Designing a nanobody against Pseudomonas acyl carrier protein

This site on Pseudomonas acyl carrier protein poses a problem of mixed chemistry. Its largely helical surface sets leucine, valine and methionine among aspartates and glutamates, so a binder must cover greasy side chains while leaving the carboxylates with water or polar partners.

The target sequence is: MDKADISSRIKEIIANKVGVPEGDVSEKSRFIDDLGADSLDLVELMMAVEDEFETVITDDEAESIKTVGQAIDLIFTKAR

The starting nanobody (VHH) is: QVQLVESGGSLVQPGGSLRLSCAASGRTDSILLIGWFRQAPGKEREFVAAISWRGGITNYADSAKGRFTLSRDNTKNTVYLQMNSLKPDDTAVYYCAALTETSSLTEEEGYAYWGQGTQVTVSS

The predicted pose of the binder on its target:
Amino acid sequence: MDKADISSRIKEIIANKVGVPEGDVSEKSRFIDDLGADSLDLVELMMAVEDEFETVITDDEAESIKTVGQAIDLIFTKAR
Amino acid sequence: QVQLVESGGSLVQPGGSLRLSCAASGRTDSILLIGWFRQAPGKEREFVAAISWRGGITNYADSAKGRFTLSRDNTKNTVYLQMNSLKPDDTAVYYCAALTETSSLTEEEGYAYWGQGTQVTVSS
């Protein structure tokens, strides 16, 4: 699975969860400051990403992710 | 498909502590998240806290923040709710529930599987 495919799938998940058009989600978008996600949204997002990519995102990893690009990079490094 | 069994509910004094357990069996690989809900006498069931099944990512209702801590033991398919500084307002039947499809984690309607509940009573 290449990085462009991961990016597209993660952006779709994020757009659906926070209720914005997919085109308004960029790699530089910050979950809290730009997309308005609260702590509940972040848990729901990480759960959906874990499910989509059949992977594990630890609490420490989830806390370190501030932008969409960071989430994409994390999943890319976990690619099986 | 997924079975959940709560345990650990008891009578405690205000300021006391309890640890609740939620043991999962069956198709536990289908679990995305375990949520805890509670229902006090005469009230609707309300969200308390949730933990993601794979990564252990937690979220707490305002009433639980700072007092309750979720953890999990992956080797036993069990989630624990450590409740500290208990107050009479915490008196309720506590339920664990499994979310198996992405949904809002604070709304009980998204949870497909429920335990039978364990009674917590905080009495002065």

Numbering runs sequentially along each chain and follows no antibody scheme. All structures and binding effects here are computed rather than measured, and may be mistaken.

Initially, binder L32 and L33 in CDR1 and L99 in CDR3 gather around target M47. In CDR2, binder R54 and G55 make hydrogen bonds, while I57 lies against target V43, M46 and A62. Binder L105 in CDR3 covers target L40, V43 and E44. Each mutant is built from and compared with the template, the best design so far.

1. T to S at position 58 is disfavored by the calculation. This CDR2 threonine only grazes target V43 and D59, and the mutant cannot be placed confidently. Such marginal contacts do not explain the cost of removing a methyl group.

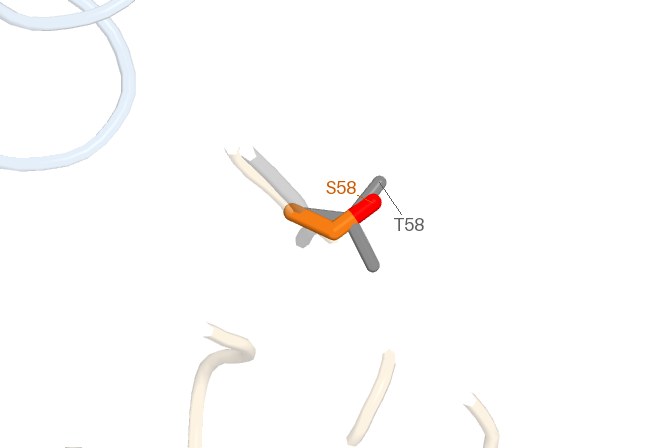
T to S at position 58, overlaid on the template pose, with the old side chain gray and the new orange; target residues, otherwise blue, are too distant to draw. In every panel, a dashed line is a polar contact in that particular model; the discussion ignores those that don't recur across predictions.

2. I to F at position 57 with L to F at position 105 gives a predicted loss. Both original side chains touch target V43, and no reliable pose emerges after the swap. Rigid rings may fit poorly here, though either edit could be responsible.

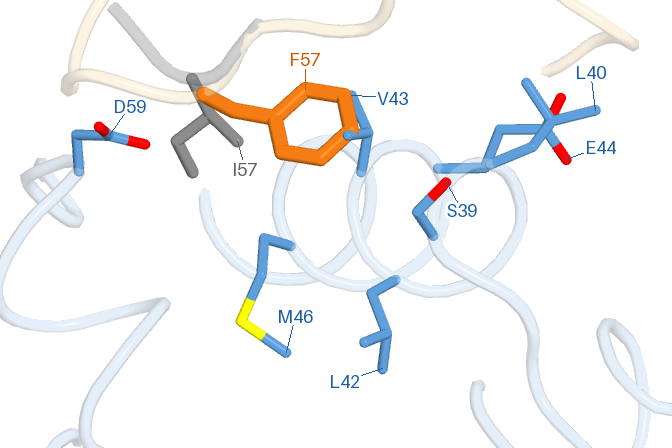
I to F at position 57, overlaid on the template pose near target L40, V43 and M46.

3. S to N at position 104 is predicted to be deleterious. The CDR3 serine merely brushes target E44, and the mutant's placement is uncertain, so the contacts offer no clear cause.

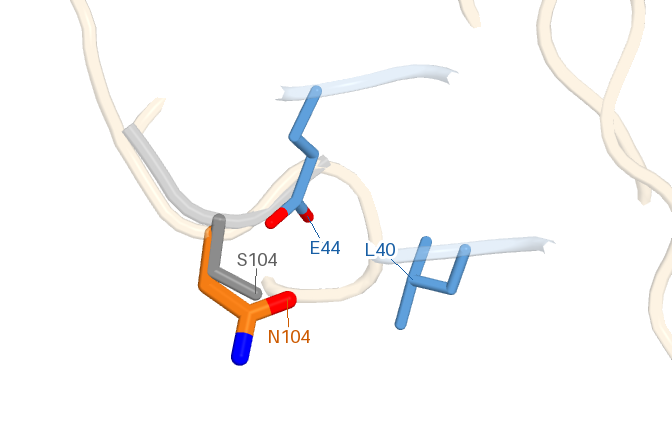
S to N at position 104, overlaid on the template pose near target L40 and E44.

4. S to D at position 104 with L to I at position 105 is disfavored, leaving no dependable pose. Aspartate may repel target E44. Isoleucine, branched nearer the backbone, might also disturb the leucine's packing or its backbone hydrogen bond to that glutamate.

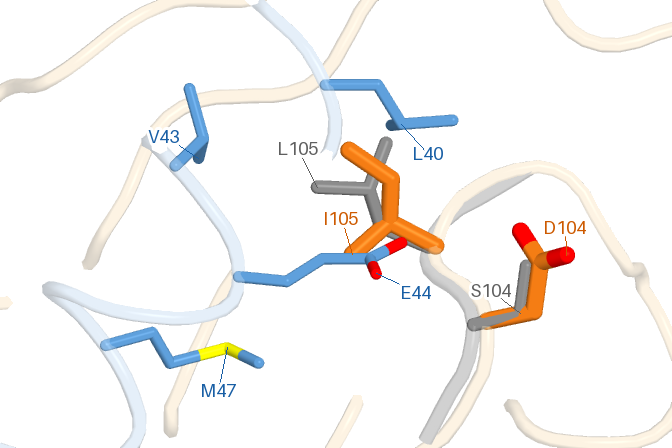
S to D at position 104 and L to I at position 105, overlaid near target L40, V43, E44 and M47.

5. L to N at position 105 alone brings a predicted loss. The mutant has no trustworthy pose, but a polar amide is probably a poor substitute for leucine against target L40 and V43.

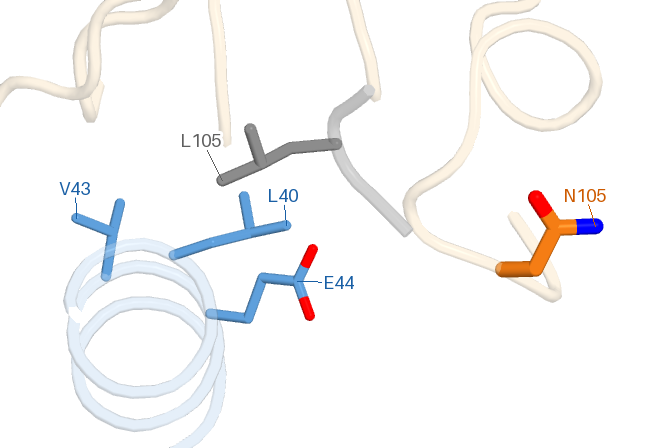
L to N at position 105, overlaid near target L40, V43 and E44.

6. L to F at position 32 with G to L at position 55 is disfavored by the calculation. In the template, binder L32 touches target M47 and D51, and the glycine backbone hydrogen-bonds to target E50 and D59. Either arrangement might be disrupted, but the mutant's geometry is unresolved.

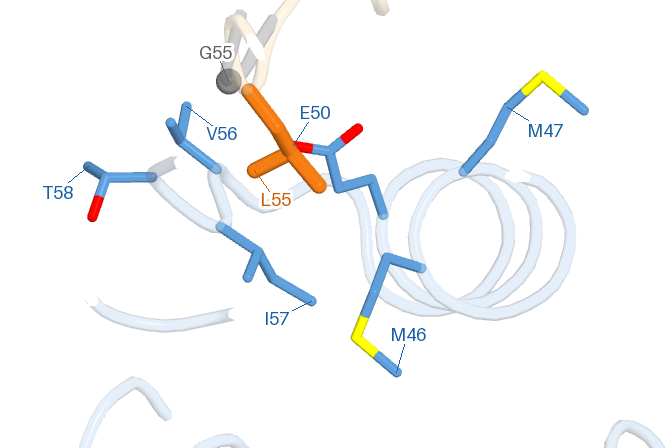
G to L at position 55, overlaid near target M46, M47 and E50.

7. G to W at position 55 gives a large predicted gain and becomes the template. In place of glycine's backbone hydrogen bonds, tryptophan spreads across target V43, M46, M47, E50, D59 and A62 and hydrogen-bonds to the backbone of target I57. Indole plausibly suits this spot by combining a broad nonpolar face with an NH donor. The nanobody also shifts, bringing its L33 against target V43, its N59 against target S39 and its T102 against target M47.

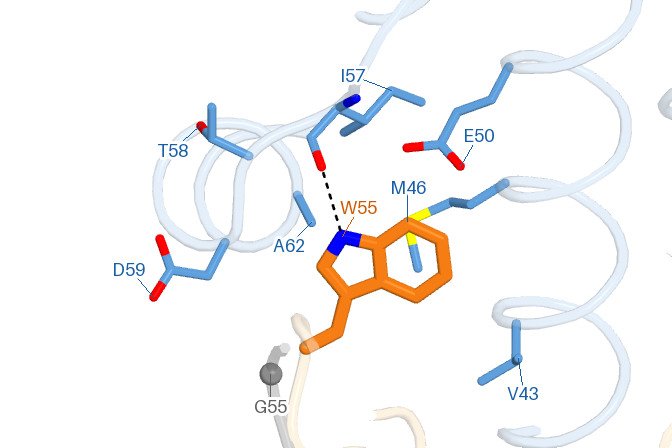
G to W at position 55, with the old binder laid onto the new pose, near target V43, M46, E50 and I57.

8. W to Y at position 55 with S to Q at position 104 is strongly disfavored. Tyrosine hydrogen-bonds to target E50 instead of the target I57 backbone and gives up target M47 and D59, while glutamine finds no steady partner. The pose moves: binder I57 gains target L42 and M46, but binder L33 leaves target M47, and binder R54 and N59 lose hydrogen bonds. The smaller ring is the likelier cause, although it is not tested alone.

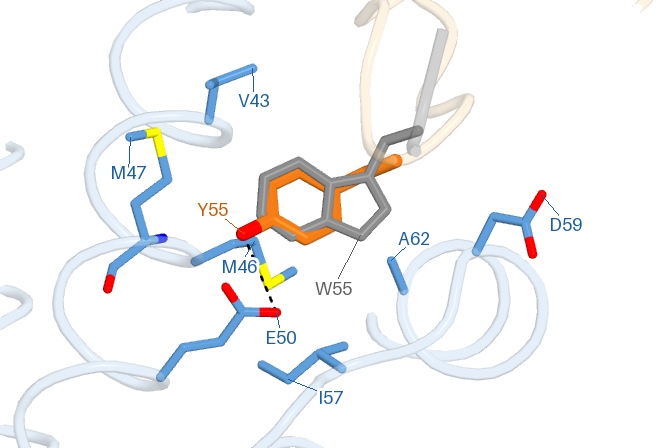
W to Y at position 55, near target M46, M47, E50 and I57.

9. L to I at position 33 with L to M at position 99 is predicted to be beneficial, and both edits enter the template. Isoleucine keeps target M47 but releases V43. Methionine settles against target M47, which the leucine it replaces hardly reached. Its longer, flexible chain may improve the fit, but the credit belongs to the pair.

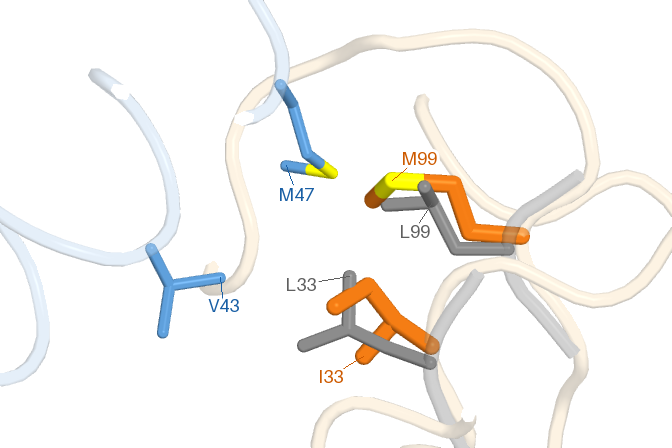
L to I at position 33 and L to M at position 99, near target V43 and M47.

10. S to R at position 103 with L to R at position 105 produces a large predicted loss. The serine only skims target E44 and M47, whereas the leucine covers target L40, V43 and E44. No convincing pose remains, suggesting that attraction to nearby acids cannot offset bulky, charged groups on this patch.

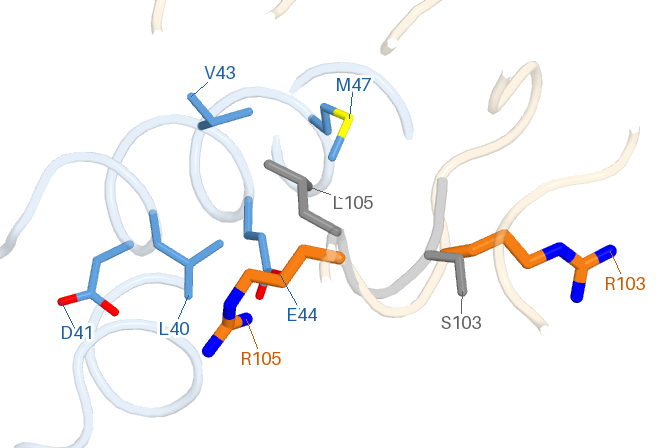
S to R at position 103 and L to R at position 105, overlaid near target L40, D41, V43 and E44.

11. T to I at position 58 with T to L at position 102 is predicted to be strongly deleterious, and the mutant cannot be positioned reliably. Binder T102 touches target M47 and hydrogen-bonds to D51, and leucine has no hydroxyl to offer that carboxylate. Binder T58 bonds to target S39 through its backbone, so any effect there is probably indirect.

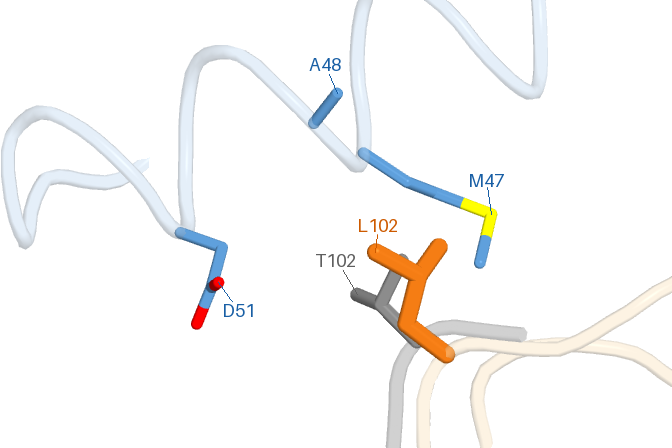
T to L at position 102, near target M47, A48 and D51.

12. I to M at position 34 with T to S at position 102 is predicted to be neutral, and the template stays. Neither residue at binder position 34 holds a target contact. Serine still touches target M47, but the hydrogen bond to D51 disappears, as does that between binder T58 and target S39. Neither bond appears essential here.

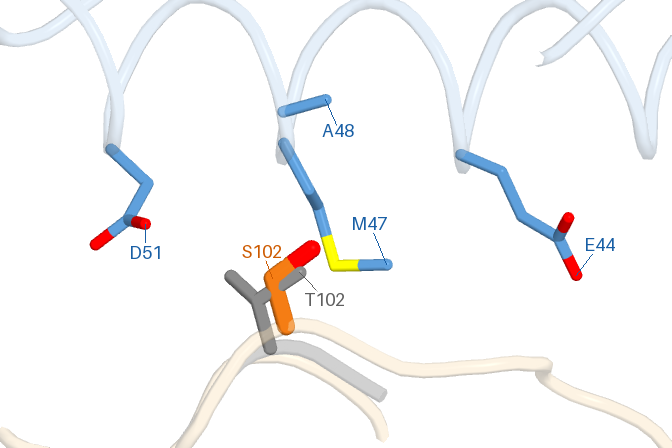
T to S at position 102, near target E44, M47, A48 and D51.

13. I to R at position 33 with L to I at position 105 is heavily disfavored, with no settled pose. Arginine brings charge where isoleucine met target M47, and the other edit reshapes the side chain covering target L40 and V43. Either could spoil the packing.

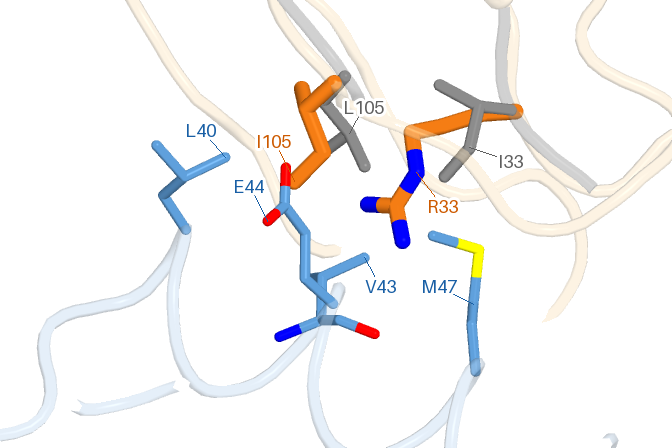
I to R at position 33 and L to I at position 105, overlaid near target L40, V43, E44 and M47.

14. N to F at position 59 with T to S at position 102 is favored by the calculation, and both are carried forward. Phenylalanine trades hydrogen bonds to target S39 and the L40 backbone for packing across S39, L40 and V43. This time serine keeps the bond to target D51 and leaves M47. Binder I57 gains target S39 and binder L105 gains target M47, while binder T58 and L105 lose their backbone hydrogen bonds. Wider nonpolar coverage seems to outweigh the lost bonds.

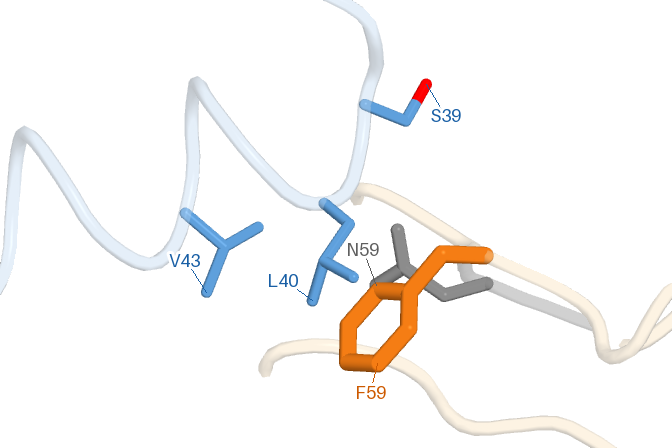
N to F at position 59, near target S39, L40 and V43.

15. F to N at position 59 is a predicted loss. Asparagine recovers its hydrogen bond to target S39, and the backbone bonds of binder T58 and L105 return. However, position 59 loses target V43, and binder L105 loses target M47. Because binder S102 stays, this reversal isolates phenylalanine as beneficial in the model.

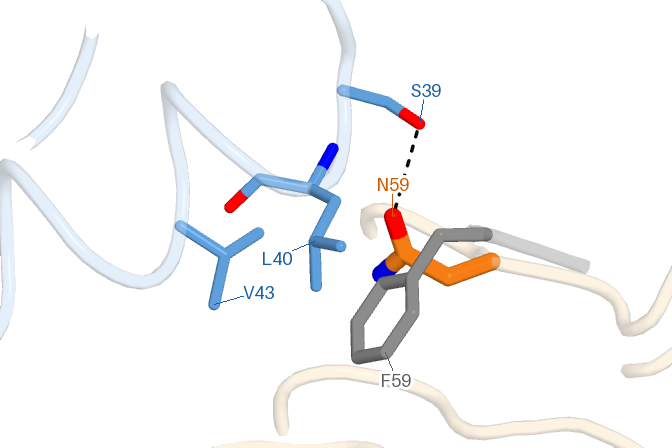
F to N at position 59, near target S39, L40 and V43.

16. I to Q at position 57 with M to Y at position 99 brings a large predicted loss and no credible pose. The binder's isoleucine lies against target S39 and V43, while its methionine now only grazes target M47. Added polarity at the first site or bulk at the second could be responsible.

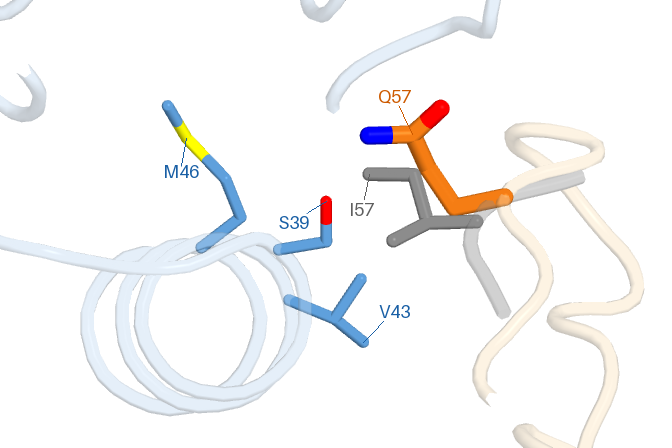
I to Q at position 57, overlaid near target S39, V43 and M46.

17. L to I at position 32 with R to K at position 54 is disfavored. Isoleucine retains target M47, and lysine preserves both the salt bridge to target E50 and the hydrogen bond to the target I57 backbone. Only arginine's packing against target T58 disappears, which may contribute but is a thin explanation.

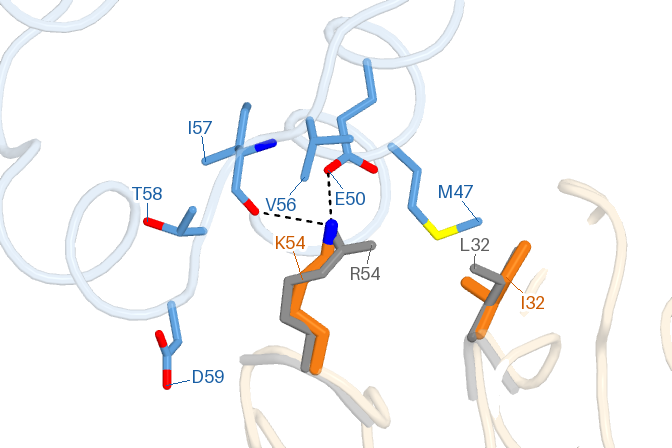
L to I at position 32 and R to K at position 54, near target M47, E50, I57 and T58.

The best design overall is mutant 14, a large predicted gain over the start with a confidently modelled interface. Its new residues are I33, W55, F59, M99 and S102.

Its sequence is: QVQLVESGGSLVQPGGSLRLSCAASGRTDSILIIGWFRQAPGKEREFVAAISWRWGITFYADSAKGRFTLSRDNTKNTVYLQMNSLKPDDTAVYYCAAMTESSSLTEEEGYAYWGQGTQVTVSS

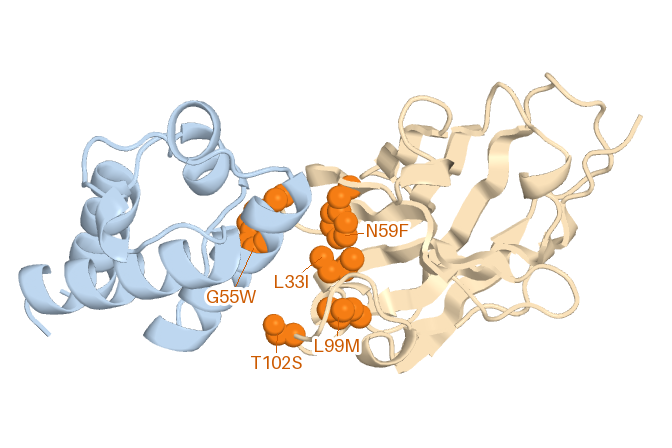
The final complex, with the target pale blue, the binder pale orange and side chains that differ from the start as orange spheres.

The predictions favor a binder that covers target L40, V43, M46 and M47 with well-fitted nonpolar side chains. The clearest evidence is for two CDR2 aromatics: tryptophan at position 55, which packs broadly and hydrogen-bonds to the target backbone, and phenylalanine at position 59, over target L40 and V43. Around them, the favored binder keeps aliphatic I57 and L105, with L32 and the jointly introduced I33 and M99 near target M47. For the acidic edge, it offers R54 to target E50 and a small hydroxyl side chain at position 102 to target D51, though that hydrogen bond appears dispensable.

The calculations argue against trading this packing for extra hydrogen bonds or positive charge. Every mutant that replaces binder L105 is disfavored, although only asparagine is tested alone. Leucine or tyrosine at binder position 55, arginine at 33, glutamine or phenylalanine at 57 and leucine at 102 also look worth avoiding, with the caution that each is seen only alongside another edit.